# A nanobody against the helical surface of FliJ

The binder covers a stretch of helices on the bacterial flagellar protein FliJ. This surface combines a hydrophobic patch, rich in aromatic and aliphatic side chains, with acidic residues and an arginine.

Target sequence: MAGDLSVLIRLHKHELDEKQKELKELYDRMEQLEEKQQQLQEAMEREKRAVEESGDDVHFTYAGFRRKADLERAALAKDMQKLEEKIFKTRDEMLDIFGEMKRYDIAQELRLRLEADERRLAETKSLDEIALETFRRNAE

Starting nanobody: QVQLVESGGGLVQAGGSLRLSCAASGSNLAIYKVGWYRQAPGKQRELVAAINILDIIDYADSVKGRFTLSRDNAKNTVYLQMNSLKPEDTAVYYCNVERSRDYWGQGTQVTVSS

Here is the predicted structure of the unmutated complex.
Amino acid sequence: MAGDLSVLIRLHKHELDEKQKELKELYDRMEQLEEKQQQLQEAMEREKRAVEESGDDVHFTYAGFRRKADLERAALAKDMQKLEEKIFKTRDEMLDIFGEMKRYDIAQELRLRLEADERRLAETKSLDEIALETFRRNAE
Amino acid sequence: QVQLVESGGGLVQAGGSLRLSCAASGSNLAIYKVGWYRQAPGKQRELVAAINILDIIDYADSVKGRFTLSRDNAKNTVYLQMNSLKPEDTAVYYCNVERSRDYWGQGTQVTVSS
Repeated sequence: MAGDLSVLIRLHKHELDEKQKELKELYDRMEQLEEKQQQLQEAMEREKRAVEESGDDVHFTYAGFRRKADLERAALAKDMQKLEEKIFKTRDEMLDIFGEMKRYDIAQELRLRLEADERRLAETKSLDEIALETFRRNAE
Repeated sequence: QVQLVESGGGLVQAGGSLRLSCAASGSNLAIYKVGWYRQAPGKQRELVAAINILDIIDYADSVKGRFTLSRDNAKNTVYLQMNSLKPEDTAVYYCNVERSRDYWGQGTQVTVSS
């Protein structure tokens, strides 16, 4: 086994940080789309009230407005769905990176504990506390 | 539109237990950091427990070992199991979802009598 895994752990931490930045950008885009959806909903409600309060002259223009608004609403929903799929993909990538980082972190902790225990044995110290605390899930 | 509805609060004797629920609509809780905060009278709102998108849970030191946060993605709901309750736990408990900004529920009162 390589003697020092700290470089690999740092590389994976960097990769995870980059994915967290990507995730933040995806959340910002989702909020922008939700804002557009809210603005569109408000515009549709304003136009509906205007038609209900006004005379017949606005009927024709409302039908055209509504058709365009329905198309925009559907496009926003589709974009939001695609964005949610990207968020799930980013989550899955982050889980993979985190899993690799934890494996390296555990391997390095084991090595450091064994080195510390060797120094302590030269100084007459016990190994049991460190082994039980650090390597429970890796028990042989 | 994100809506968070807390439930499960109430009056309980010291040493007792309560289970808080936060049900969400308009947002898939599985893709966000979700948590519980509490605010006692005259105090600032403080973190109790939160779970991130990787299912890593962070507990406040004052509740560690007594409170357990869990998430049920199928029900789009987050739970806070509160055991060994103390009078100091008396507060309004809020559910939070962290997106680009924080979204909050209305809160549920927890009162622990001595």

All structures and effects on binding here come from computation, not experiment. Residues are numbered sequentially along each chain, without an antibody scheme. Each round makes substitutions in the baseline, the best binder so far.

At the start, the binder's CDR1 loop sets Ile31 against target Glu84, Ile87 and Phe88. In CDR2, Leu54 meets target Met94 and Leu95. CDR3 faces the acidic region, where Arg99 and Arg101 form salt bridges with target Glu34 and Glu31, respectively.

## Round 1

For L54V, S100W and R101H together, the predicted binding verdict is strongly unfavorable. No reliable pose emerges. The substitutions shorten a hydrophobic contact, replace a hydrogen-bonding serine with a bulky ring and remove the charge paired with target Glu31. Any could be responsible.

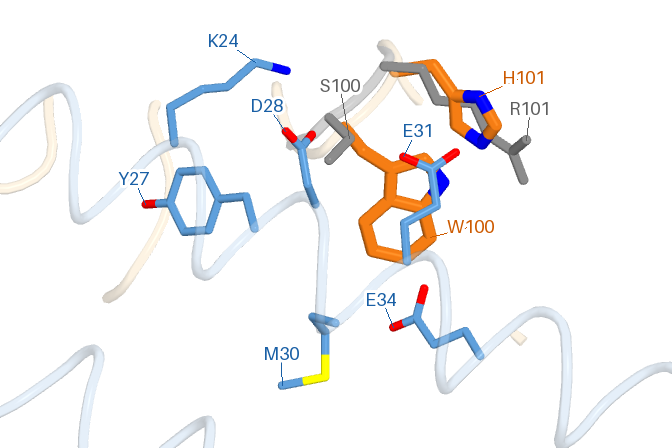
S100W and R101H on the earlier pose, with old side chains gray, new ones orange and target residues, including Tyr27, Asp28 and Glu31, blue. Only one of the repeated predictions is pictured each time, with dashes for its possible hydrogen bonds; a bond that most other predictions lack is treated as absent in the text.

## Round 2

With S100D, modelled affinity falls steeply. Binder Ser100 hydrogen-bonds to target Tyr27, Asp28 and Glu31, whereas the variant cannot be placed with confidence. The nearby acids probably repel the new carboxylate.

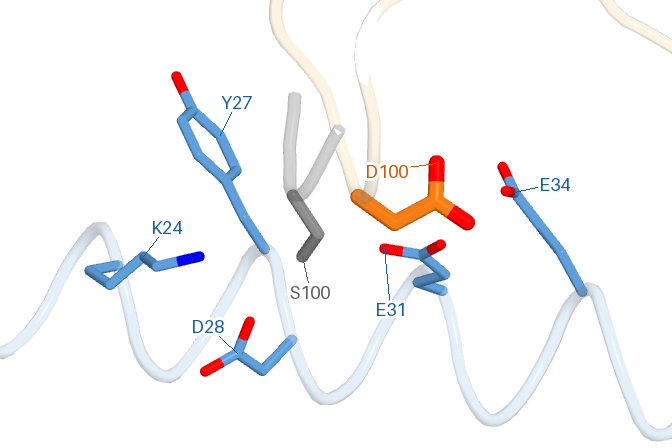
S100D on the earlier pose, near target Asp28, Glu31 and Glu34.

## Round 3

E98Y is tried, and binding holds about steady in the model. Neither side chain makes a lasting target contact from this CDR3 position, and the baseline stays.

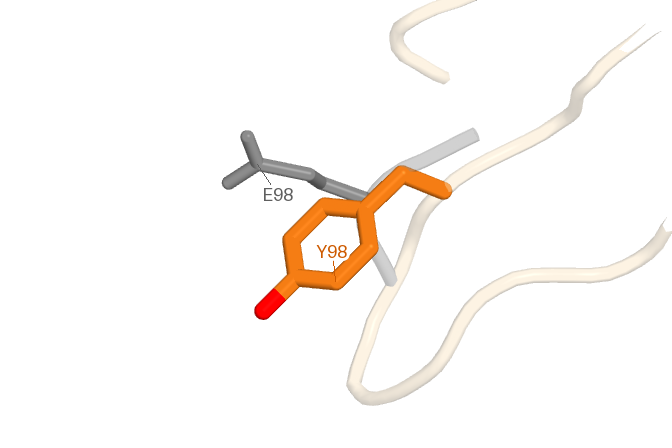
E98Y, with no target residue close enough to draw.

## Round 4

For I31L, L54K and R99D, the computed verdict is strongly unfavorable, with no dependable pose. Leucine reshapes a CDR1 contact, lysine brings charge to a hydrophobic patch, and aspartate reverses the charge facing target Glu34. Their effects cannot be separated.

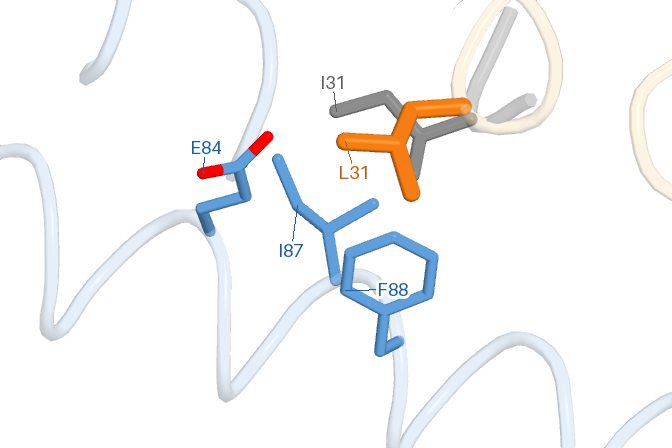
I31L on the earlier pose, beside target Glu84, Ile87 and Phe88.

## Round 5

With S100R, predicted affinity stays about where it was. Arginine loses the serine's hydrogen bonds but still rests against target Glu31. Its positive charge may compensate in these acidic surroundings. The baseline keeps serine.

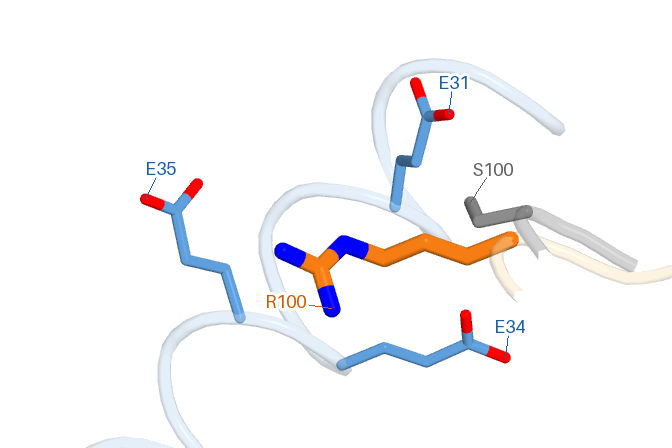
S100R near target Glu31, Glu34 and Glu35, with the old binder on the new pose.

## Round 6

N28T, Y32R and S100R are tried, and modelled binding drops sharply. In the baseline, Asn28 hydrogen-bonds to target Glu84 and Tyr32 lies against target Tyr27; the variant's placement is uncertain. Since S100R alone is tolerated, suspicion falls on the CDR1 substitutions or the combination.

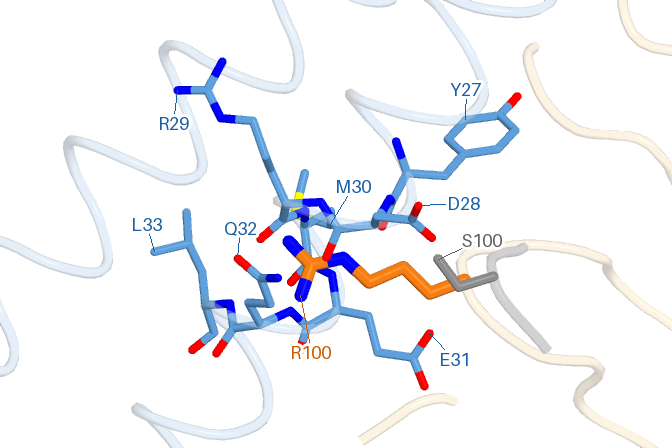
S100R on the earlier pose, near target Tyr27, Asp28 and Glu31.

## Round 7

For Y32A, I56V and S100R, the predicted verdict is strongly unfavorable, and no trustworthy pose results. The first two trim side chains that touch target Tyr27 and Phe98, respectively. Loss of binder Tyr32 is shared with round 6, which suggests, without proving, that its ring matters.

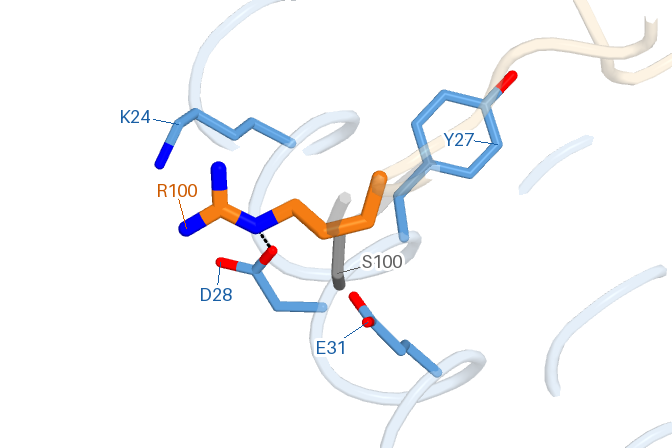
S100R with target Lys24, Tyr27, Asp28 and Glu31.

## Round 8

With I56S, predicted affinity rises. Serine gives up this CDR2 position's contact with target Phe98, while binder Ile53 and Leu54 lose their packing on target Leu23 and Met94, respectively. Binder Arg99 gains packing against target Glu34. These changes, mostly losses, do not readily explain the improvement. I56S joins the baseline.

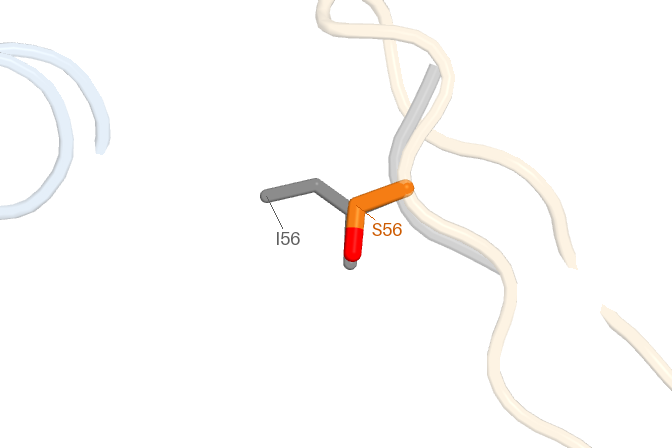
I56S, with the old binder on the new pose and no target residue near enough to draw.

## Round 9

R99Y is tried, and computed binding drops steeply. In the new baseline, Arg99 forms salt bridges with both target Glu34 and Glu84. Neutral tyrosine cannot replace them, which probably explains why the variant finds no convincing pose.

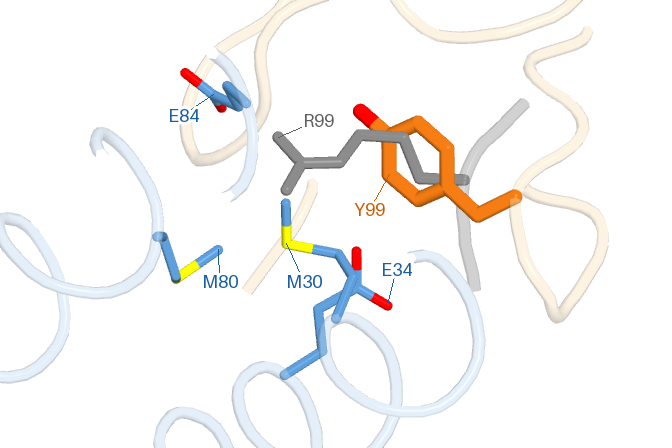
R99Y among target Met30, Glu34, Met80 and Glu84.

## Round 10

For I31V, the modelled verdict is favorable. Valine keeps the backbone hydrogen bond to target Tyr27 and the packing against Glu84, Ile87 and Phe88. The pose shifts, bringing binder Tyr32 against target Glu84 and binder Asn52 against target Glu118. A side chain one carbon smaller may let the loop settle more comfortably. I31V is carried forward.

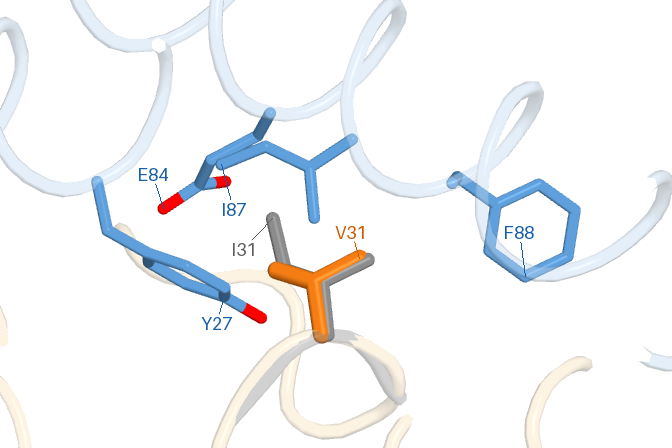
I31V with target Tyr27, Glu84, Ile87 and Phe88, the old binder laid on the new pose.

## Round 11

With D58E, expected affinity is essentially unchanged. Neither acid steadily touches the target from this CDR2 position. Binder Asn52 loses its contact with target Glu118, apparently at little cost. The substitution is not kept.

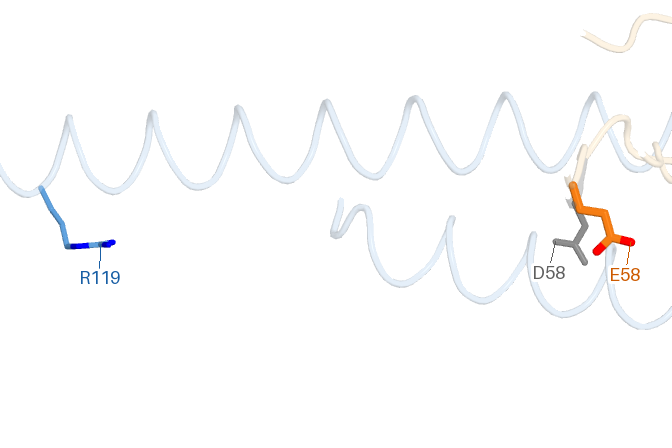
D58E near target Arg119.

## Round 12

S100G is tried, and binding drops in the model. By now binder Ser100 lies against target Glu31 and hydrogen-bonds to Glu34, which glycine only grazes. The pose shifts, binder Ser27 gains a hydrogen bond to target Glu84, and binder Asn52 leaves target Glu118. Since arginine is tolerated earlier, the cost may lie in lost packing or added flexibility.

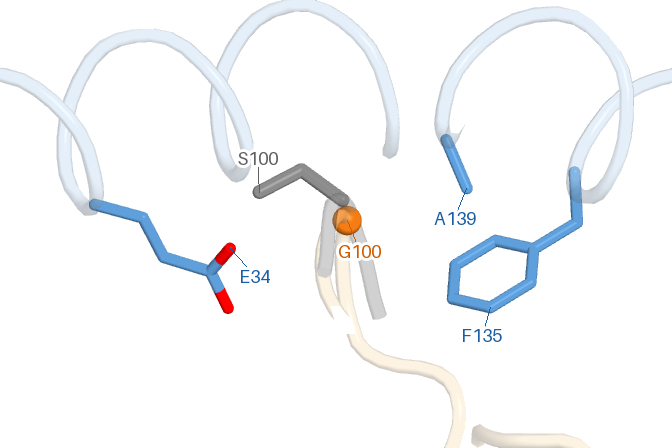
S100G with target Glu34, Phe135 and Ala139, the old binder laid on the new pose.

## Round 13

For V31H, the predicted verdict is strongly unfavorable, with no reliable pose. The larger, polar imidazole probably fits poorly where valine nestles against target Ile87 and Phe88.

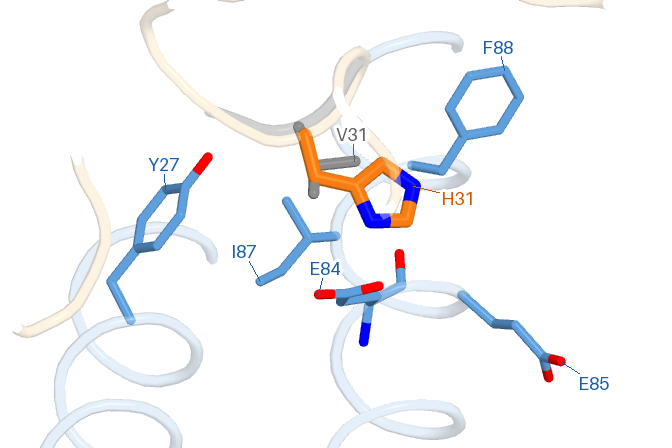
V31H on the earlier pose, beside target Tyr27, Glu84, Ile87 and Phe88.

## Round 14

With V31I, Y32R and D58S, computed affinity falls sharply. Binder position 31 keeps its contacts, and position 58 still has no steady ones. Arg32 trades the tyrosine's contacts with target Tyr27 and Glu84 for a salt bridge to Glu34. In the shifted pose, binder Asn28 and Arg99 lose their bonds to target Glu84. Undoing round 10 and removing the ring may both contribute.

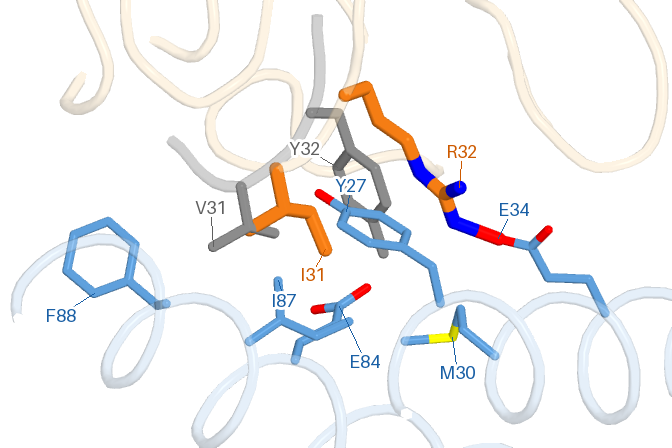
V31I and Y32R with target Tyr27, Glu34, Glu84 and Phe88.

## Round 15

Y103L is tried, and predicted binding holds roughly steady. This CDR3 position loses its hydrogen bond to target Glu34. As the pose shifts, binder Tyr32 leaves target Tyr27 and binder Arg99 loses its bridge to target Glu84. A new hydrogen bond from binder Ser27 to that glutamate may compensate. The baseline retains tyrosine.

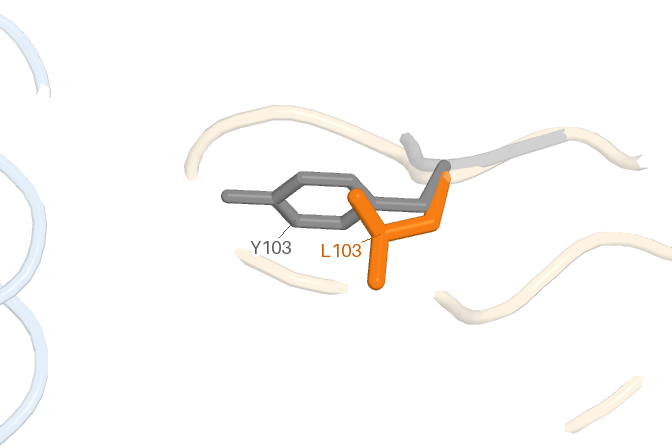
Y103L, with the old binder on the new pose and no target residue within drawing range.

## Round 16

For N28I, V31I and D102N, the computed verdict is unfavorable. Binder positions 28 and 31 keep their contacts, and 102 still lacks a steady partner. Binder Ala30 gains a backbone hydrogen bond to target Arg91, but Asn52 and Arg101 lose contacts with target Glu118 and Gln38, respectively. Round 10 makes the return to isoleucine a plausible contributor.

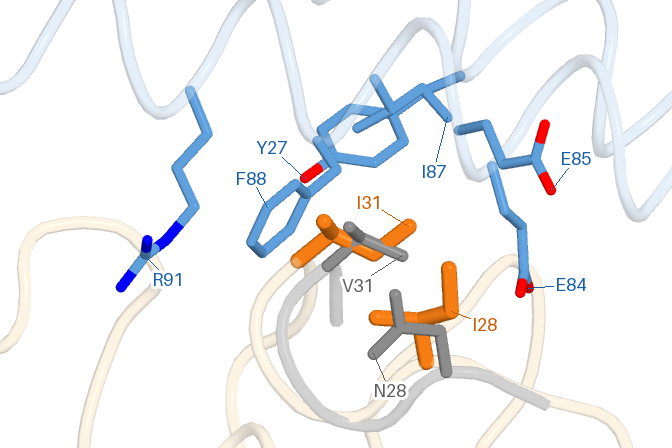
V31I and N28I with target Tyr27, Glu84, Phe88 and Arg91.

## Round 17

With N28T, A30I and L54F, modelled affinity rises. Binder Thr28 adds a side-chain hydrogen bond to target Glu84. Ile30 keeps alanine's contact with target Phe88, Phe54 keeps leucine's with target Met94 and Leu95, and both now also press against target Arg91. Binder Asn52 loses touch with target Glu118. Broader packing and the new bond plausibly share the credit, and all three substitutions enter the baseline.

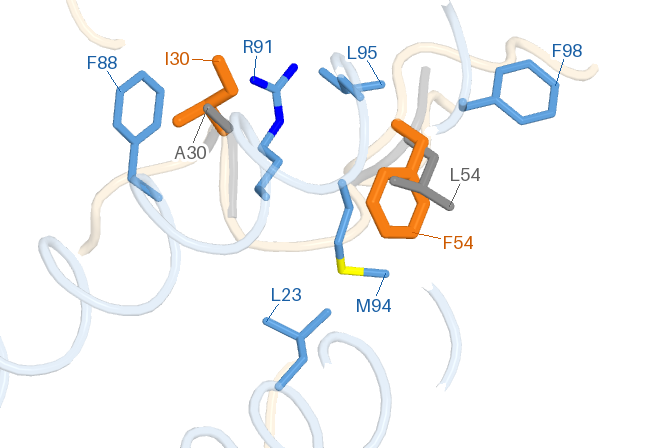
L54F and A30I with target Phe88, Arg91, Met94 and Leu95.

## Round 18

F54I is tried, and predicted binding drops. Isoleucine retains contact with target Leu95 but loses Arg91 and Met94. The broad ring apparently spans a patch that the shorter, branched side chain cannot, so binder Phe54 stays.

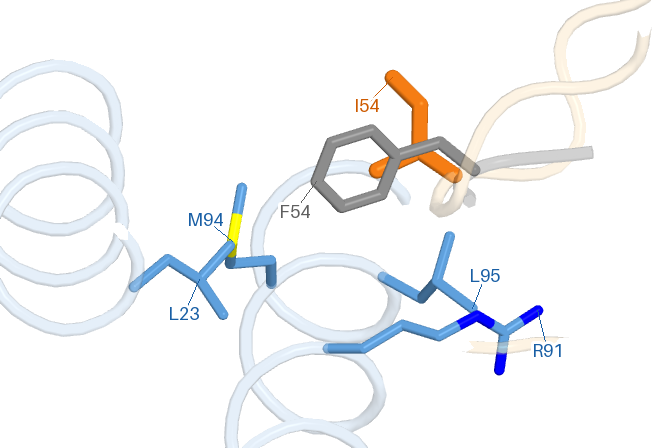
F54I with target Leu23, Arg91, Met94 and Leu95.

## The resulting design

The best design carries N28T, A30I, I31V, L54F and I56S. Its interface is modelled with confidence, and its predicted binding is far better than at the start.

Final sequence: QVQLVESGGGLVQAGGSLRLSCAASGSTLIVYKVGWYRQAPGKQRELVAAINIFDSIDYADSVKGRFTLSRDNAKNTVYLQMNSLKPEDTAVYYCNVERSRDYWGQGTQVTVSS

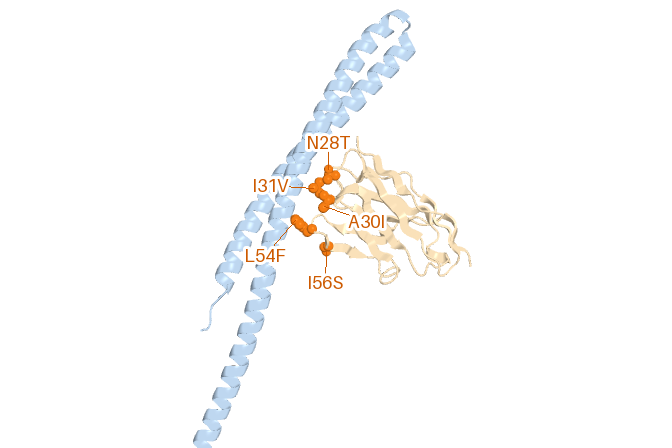
The final complex, with the target pale blue, the binder pale orange and side chains that differ from the start as orange spheres.

## What FliJ wants from a binder

The predictions favor hydrophobic side chains sized to their sites: a compact valine at binder position 31 against target Ile87 and Phe88, and phenylalanine at 54 across target Arg91, Met94 and Leu95. Binder Thr28 and Ile30 suit this arrangement, though neither is tested alone. Serine is preferred to isoleucine at 56, for unclear reasons.

Facing the acids, the predictions favor binder Arg99, which bridges target Glu34 and Glu84, and serine at 100, where arginine is also tolerated in the starting design. Binder positions 58, 98 and 103 accept the single substitutions tried.

They argue against aspartate or glycine at 100, histidine at 31 and loss of the positive charge at 99. Replacing binder Tyr32, which contacts target Tyr27 and Glu84, also looks best avoided, although that evidence comes only from combined substitutions.